A binder for this site on the DUF721 domain-containing protein from Barnesiella must cover several kinds of chemistry at once. One helix presents a strip of leucines and isoleucines, the loop after it mixes hydrophobic side chains with exposed backbone, and the next helix carries charged and polar groups. Burying the greasy surface is favorable, but any polar group buried with it needs a partner to replace the water it loses.

The target sequence is MQRKETQSIGDILDEILQTQKLDIGLDGARARQAWQETMGEVVAQYTEQLSYEKGTLIVTLTSAILRNELFMCRSQIIQKLNDKIGRQTIQNIIFK

The starting design, an 85-residue helical minibinder, is SLFDEEELKNMSDKDLLKKAIEEAIKVYEELKGGKLSSEDKKVIKNQFKRLAKILSKYEDLSNEQKGLAFQKFVGMIMEEVKKQQ

Computed backbone of the complex, before any changes:
């Protein structure tokens, strides 16, 4: 990757957190892993990005049809993910 | 601090990653007041392996800079865990 000469290592890490699949803290990593293990291969193929912040899992999907289908099942998905994690880590999901 | 300056200069990428993972586990266990499961340790290890892979794409980063990135990431984790308390 290319970077500006004056960019600090802190700026690089901030950029990585914003643009890459790297979570701060254990809850975010647990949530990402639960999504991958629970939702199956088809949903994973359409999942462009996952991020987690303070109880909210943010899912970017490449299919509008799938996004609407999963939104209709949101509460059931939350329950399945938290059961997989073993604790109430996810309070909400935002589908983009 | 996670690393001193002399230690950073002499560490391999593998040793650097291993030490960062060990310190992250220590921070989690100290702040949460208990041992992490093997599954939680695997999650942490995979997170740091991912960071190491991303950092390797920066061809001009020294081991010292990579160590500082790991140190900052552990610090961010510590602050996030404290906020949840």
């Amino acid at each position: 990757m290319q970077r500006k000469e004056t960019q600090s290592i802190g700026d690089i890490l901030d950029e990585i957190l914003q643009t890459q699949k790297l979570d701060i803290g254990l809850d975010g990593a647990r949530a990402r892993q639960a999504w991958q293990e629970t939702m199956g291969e088809v949903v994973a193929q359409y999942t462009e990005q996952l991020s987690y912040e303070k109880g909210t899992l943010i899912v970017t999907l490449t299919s509008a049809i799938l996004r609407n289908e999963l939104f209709m099942c949101r509460s059931q998905i939350i329950q399945k993910l938290n059961d997989k994690i073993g604790r109430q880590t996810i309070q909400n999901i935002i589908f983009k | 601090s996670l690393f001193d300056e002399e230690e950073l200069k002499n560490m391999s990428d593998k040793d650097l990653l291993k030490k960062a993972i060990e310190e992250a586990i220590k921070v989690y266990e100290e702040l949460k007041g208990g041992k992490l499961s093997s599954e939680d340790k695997k999650v942490i290890k995979n997170q740091f392996k991912r960071l190491a892979k991303i950092l390797s794409k920066y061809e001009d980063l020294s081991n010292e800079q990579k160590g500082l990135a790991f140190q900052k990431f552990v610090g961010m984790i510590m602050e996030e865990v404290k906020k949840q308390q």

All structures and binding effects described here come from computation, and none has been measured. Each variant is built on the baseline, the best design up to that point, and compared with it. Swaps are always in the binder.

The first variant, Q65K+L68H, alters two residues of binder helix 4 that only graze the target: Gln65 near Arg3 and Ile9, and Leu68 near Ile9. It ranks worse, and no reliable complex is predicted. Lysine may be repelled by the arginine, or histidine may suit the isoleucine poorly.

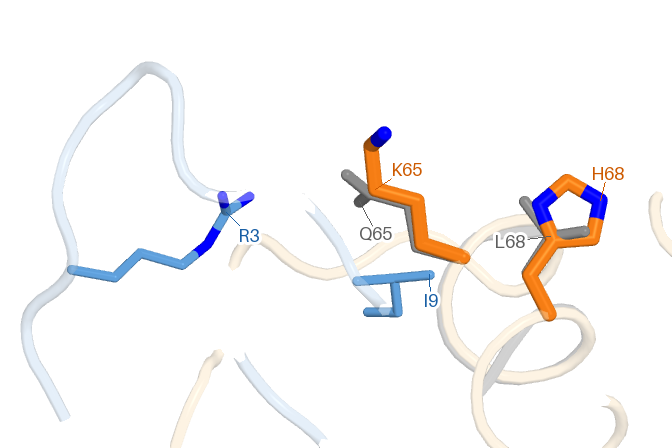
Q65K+L68H overlaid on the baseline pose near target Arg3 and Ile9, with old side chains gray, new ones orange and target residues blue. Each close-up shows one of several predicted models, with close polar atoms joined by dashes; the discussion ignores those that don't recur across predictions.

In Y58F+K72D, the binder's loop residue Tyr58 starts out against target Met1, Arg3 and Ile12, and Lys72 against target Gly10 and Leu13. The pair is inferior by the score and yields no trustworthy pose. A short carboxylate is probably a poor cover for Leu13, though the lost tyrosine hydroxyl could also matter.

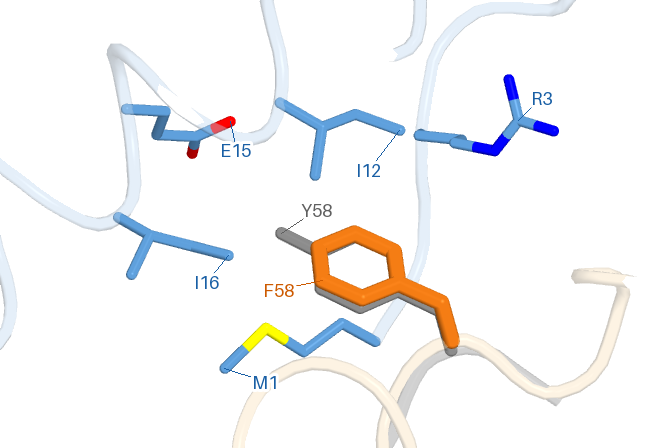
Y58F overlaid on the baseline pose, with target Met1, Arg3, Ile12, Glu15 and Ile16.

Y28F+L36M replaces Tyr28 of helix 2, which rests on target Gly25 and Leu26 and hydrogen-bonds to the Leu26 backbone, and the loop residue Leu36, which brushes Leu26. This variant ranks worse, with its placement uncertain. Phenylalanine keeps the ring without the hydrogen bond, a possible cost that cannot be separated from the methionine's effect.

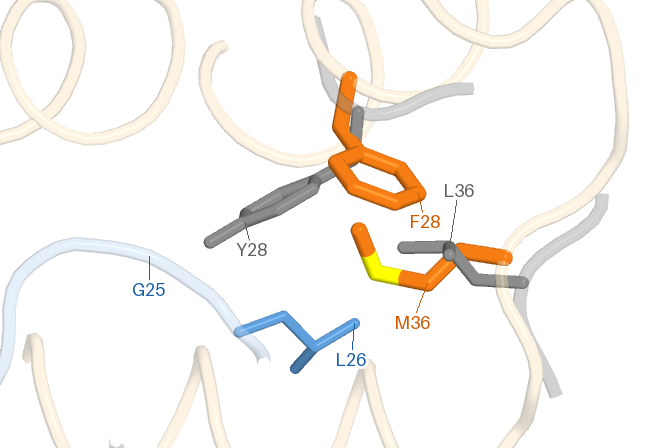
Y28F+L36M overlaid on the baseline pose beside target Gly25 and Leu26.

Q47M acts on helix 3, where Gln47 lies against target Leu22 and Ala29 and hydrogen-bonds to the backbone of Asp23. The result is inferior by the score, and the model finds no convincing arrangement. Gln47 is this baseline's only hydrogen-bond partner for that backbone, so methionine plausibly leaves a polar group unsatisfied.

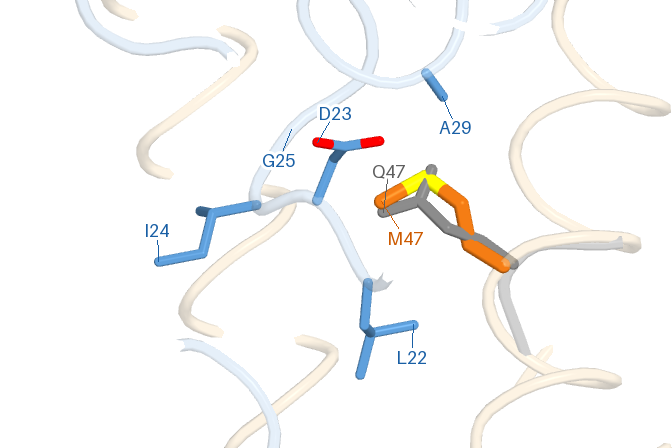
Q47M overlaid on the baseline pose, with target Leu22 to Gly25 and Ala29.

L55N+L61K exchanges two leucines: Leu55 of helix 3, at the fringe of target Ile16, and Leu61 of the following loop, which sits on target Ile9. It ranks worse and cannot be docked with confidence. Both swaps bring polar groups to the hydrophobic strip, where shedding water is likely to be costly.

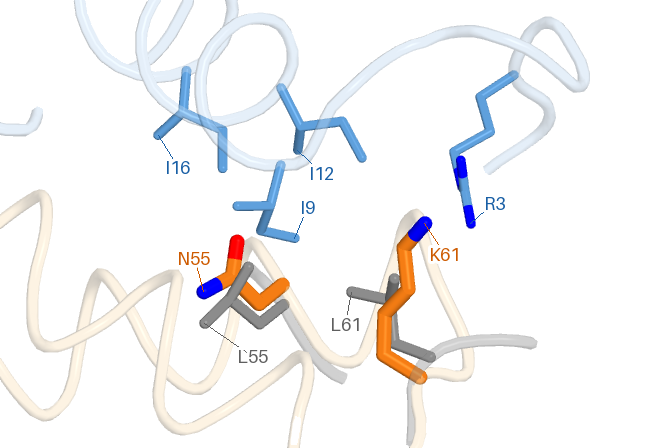
L55N+L61K overlaid on the baseline pose, with target Arg3, Ile9, Ile12 and Ile16.

With V43E, the residue replaced is a helix 3 valine nestled against target Leu26 and Ala29. By the score the variant is inferior, and its pose is unresolved. Despite the nearby target Arg30, this spot probably encloses a side chain too closely to accept a charge.

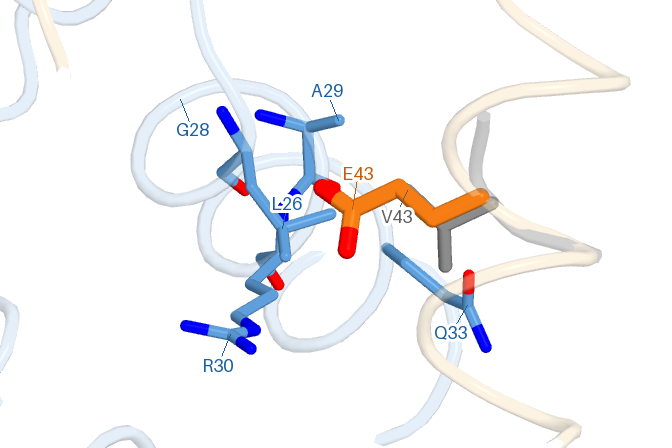
V43E overlaid on the baseline pose, with target Leu26, Ala29, Arg30 and Gln33.

Y28N+F73Y changes Tyr28, with its contacts to target Gly25 and Leu26, and Phe73 of helix 4, which lies on target Leu13 and Leu22. The variant ranks better and becomes the baseline. Asn28 keeps only a glancing contact with Leu26, while Tyr73 meets Leu22 and Ile24 and hydrogen-bonds to the Asp23 backbone. That added bond is an attractive explanation, but neither swap is tested alone.

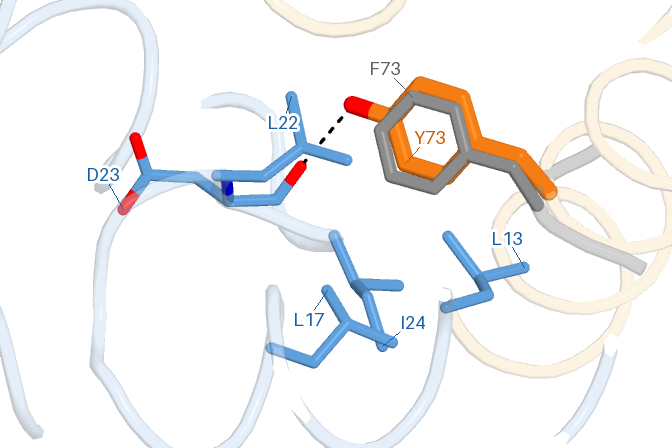
F73Y with target Leu13, Leu17, Leu22, Asp23 and Ile24.

N46F replaces a helix 3 asparagine that hydrogen-bonds to target Gln33. It ranks worse. The ring lies against target Arg32 and Gln33, but binder Gln47 loses its contact with Leu22, and Met76 its contact with Ile24. Packing at this polar edge apparently does not repay the lost bond and the disturbance.

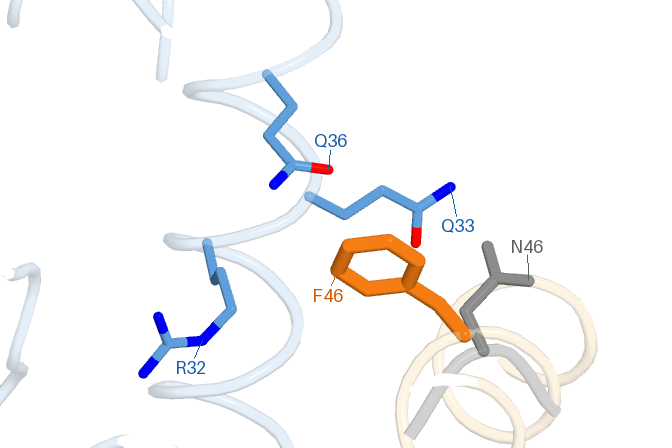
N46F with target Arg32, Gln33 and Gln36.

D40E lengthens Asp40 of helix 3, which forms salt bridges with target Arg30 and Arg87. Measured against the baseline's score, the variant is inferior. Glu40 merely skims target Leu26 and Arg30, both bridges vanish, and the same Gln47 and Met76 contacts are lost. Since the charge is unchanged, the extra methylene probably misplaces the carboxylate.

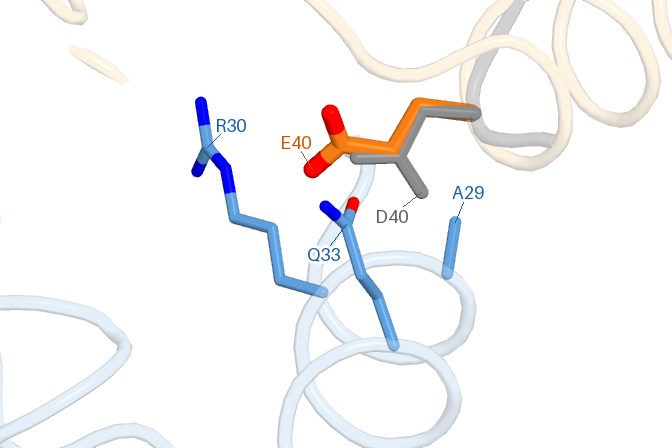
D40E with target Ala29, Arg30 and Gln33, the old binder overlaid on the new pose.

Q47M is next applied to the current baseline, in which Gln47 touches target Leu22 and Ala29 and hydrogen-bonds to Asp23, including its backbone. It ranks far better and is carried forward. Met47 fits against Asp23, Ile24 and Ala29. Binder Glu39 gains a hydrogen bond to Gln33 and Arg50 one to the Gln20 backbone, although Arg50 leaves Leu22 and Tyr73 leaves Ile24. The opposite outcome of the same swap must trace to Y28N+F73Y. Most likely Tyr73 now satisfies the Asp23 backbone, freeing position 47 for hydrophobic packing.

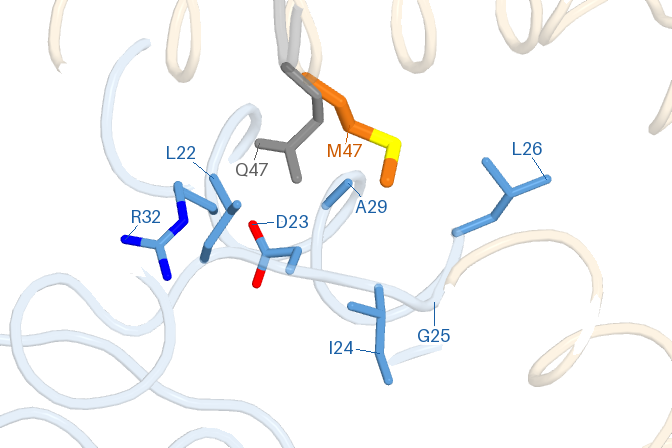
Q47M with target Leu22 to Leu26, Ala29 and Arg32.

N46Y+I77W puts aromatic rings in place of Asn46, bonded to target Gln33, and Ile77 of helix 4, which touches target Ile24. The variant is far inferior by the score. Trp77 spreads over Ile24, Gly25 and Leu26, and binder Asp40 and Glu80 pick up contacts, but Tyr46 hardly reaches target Gln36. The binder-to-target links from Glu39 to Gln33, Lys42 to Glu37 and Val43 to Arg30 all disappear. Either ring may be prying helix 3 from its partners.

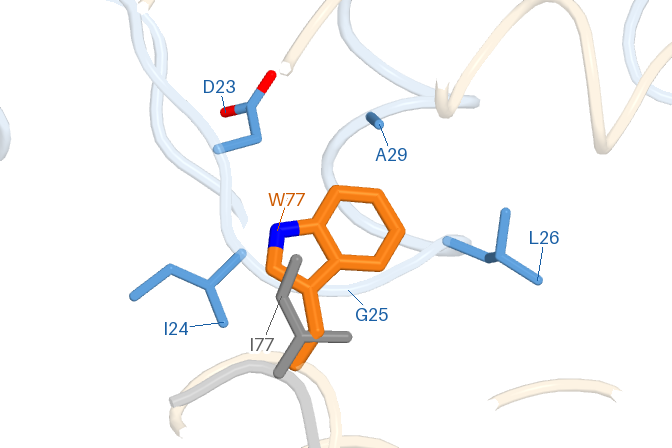
I77W with target Asp23 to Leu26 and Ala29.

D40K+Q65L reverses the charge of Asp40, the partner of target Arg30 and Arg87, and replaces Gln65 at the margin of target Ile9. It ranks far worse, with no dependable pose. Repulsion between lysine and the two arginines is the likelier cause, though the leucine may contribute.

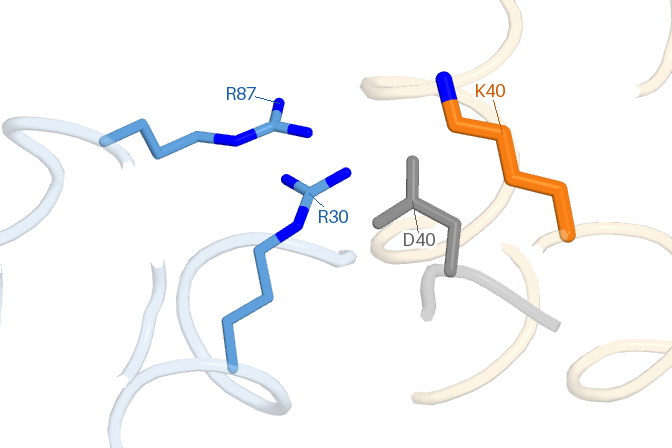
D40K overlaid on the baseline pose beside target Arg30 and Arg87.

D40I+Y73H removes the same bridging aspartate along with Tyr73, which lies on target Leu22 and Asp23 and bonds to the Asp23 backbone. The score places it far below the baseline, and no credible complex emerges. Isoleucine cannot form salt bridges and histidine offers a smaller ring, so either could be responsible.

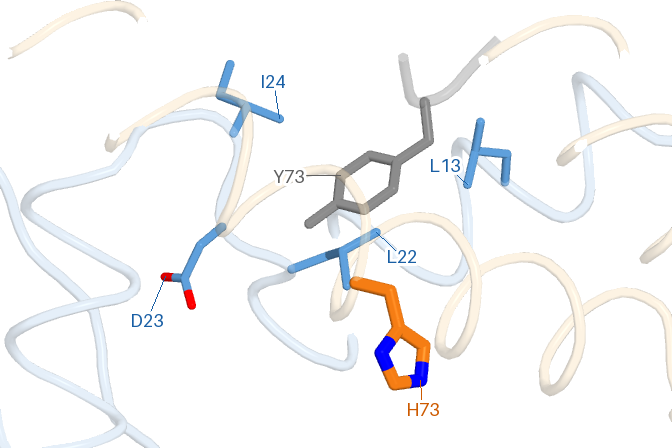
Y73H overlaid on the baseline pose, with target Leu13, Leu22, Asp23 and Ile24.

Y73H alone tests those tyrosine contacts with Asp40 intact. It ranks far worse. His73 still touches target Leu22 and bonds to the Asp23 backbone, but it no longer packs against Asp23, and binder Lys42 loses its bridge to target Glu37. The hydrogen bond is evidently not enough; tyrosine's reach and larger nonpolar face probably matter too.

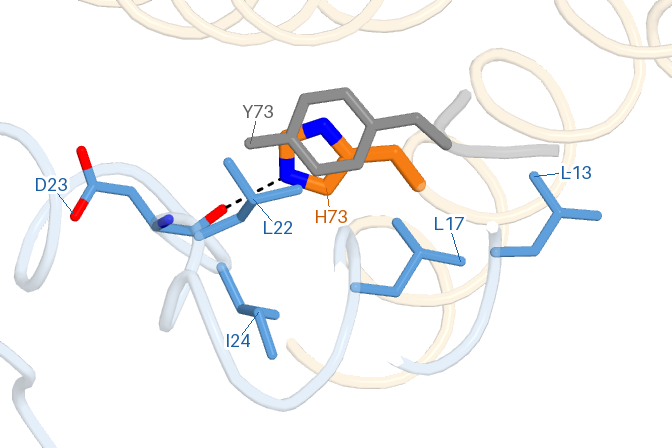
Y73H with target Leu13, Leu17, Leu22, Asp23 and Ile24.

L68I+K72L returns to helix 4, where Leu68 now rests on target Ile9 and Lys72 on target Gly10 and Leu13. Superior by the score, it becomes the new baseline. Ile68 keeps the Ile9 contact, and Leu72 keeps only Leu13. No contact is added, so the gain may come from covering the strip with an uncharged side chain.

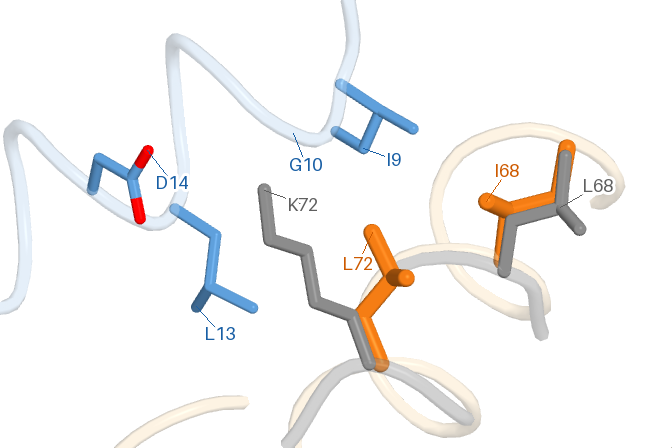
L68I+K72L with target Ile9, Gly10, Leu13 and Asp14.

N28Y+M76N restores tyrosine where Asn28 grazes target Leu26, and shortens Met76 of helix 4, which covers target Leu13 and Leu17. The combination ranks worse. Tyr28 regains packing on Leu26, and binder Arg50, Gln65 and Tyr73 add contacts, but Asn76 only skirts Leu13, Leu17 and Ile24. Uncovering the leucines is a plausible cost, though the tyrosine may share the blame.

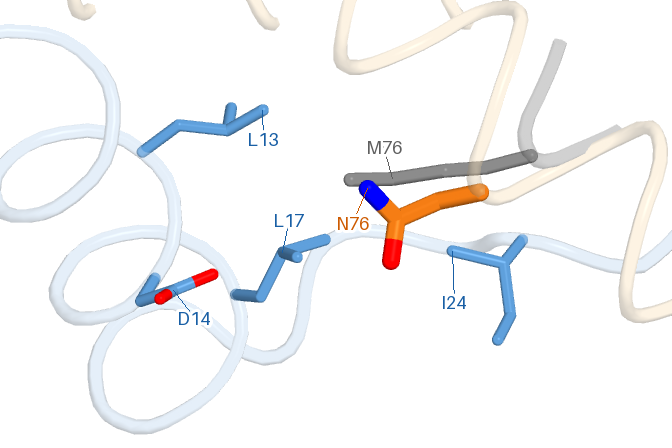
M76N with target Leu13, Asp14, Leu17 and Ile24.

A20V enlarges an alanine of helix 2 that makes no persistent contact with the target. It is inferior by the score. Valine makes none either, so the contacts offer no explanation; its branched side chain may suit the binder's helix less well.

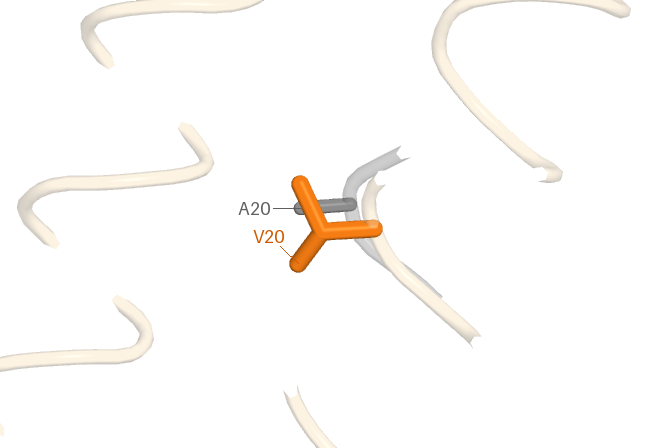
A20V, with no target residue near enough to be drawn.

E23V+I68L replaces Glu23 of helix 2, which has no lasting target contact, and reverts Ile68, which lies on target Ile9. It ranks about level with the baseline and is not adopted. Val23 stays clear of the target and Leu68 keeps Ile9, while binder Ile44 loses target Leu26. Unless the swaps offset each other, position 68 accepts either isomer, pointing tentatively to K72L as the source of the earlier gain.

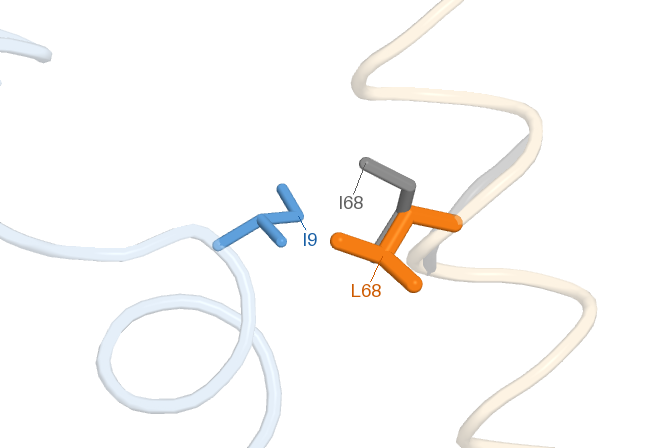
I68L beside target Ile9.

The best design therefore carries Y28N+Q47M+L68I+K72L+F73Y. It ranks far better than the start, and its interface is predicted with confidence.

Its sequence is SLFDEEELKNMSDKDLLKKAIEEAIKVNEELKGGKLSSEDKKVIKNMFKRLAKILSKYEDLSNEQKGIAFQLYVGMIMEEVKKQQ

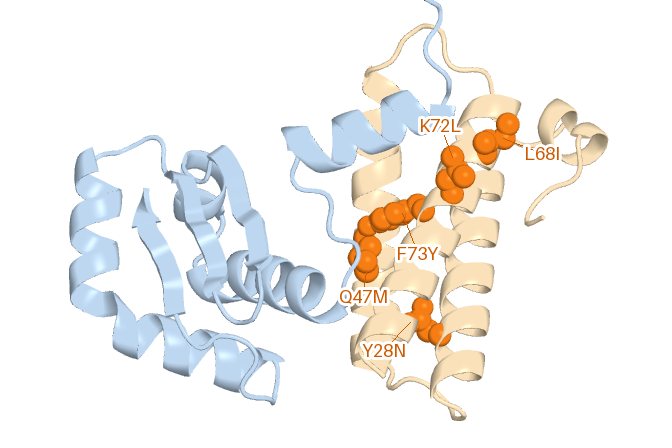
The final complex, with the target pale blue, the binder pale orange and side chains that differ from the start as orange spheres.

Along the target's strip from Ile9 to Leu17, the predictions favor a hydrophobic cover, supplied by binder Leu51, Ile54, Tyr58, Leu61, Ile68, Ala69, Leu72 and Met76. Variants that newly introduce polar or charged groups here rank worse, although each involves two swaps.

At the target's loop, they favor tyrosine at binder position 73, which both packs and bonds to the Asp23 backbone, together with methionine at 47. Methionine helps only in the background containing Asn28 and Tyr73, which suggests securing another partner for a backbone group before removing the existing one. Binder Ile77 and Glu80 flank target Ile24, and Arg50 bonds to the backbone of Gln20 and Lys21.

On the target's next helix, the predictions favor the short carboxylate of binder Asp40 facing Arg30 and the loop residue Arg87, a small nonpolar residue at 43, and the polar contacts of Glu39, Lys42 and Asn46 with Gln33 and Glu37. They disfavor a charge at 43, an aromatic ring at 46, histidine at 73, and even the conservative step from aspartate to glutamate at 40.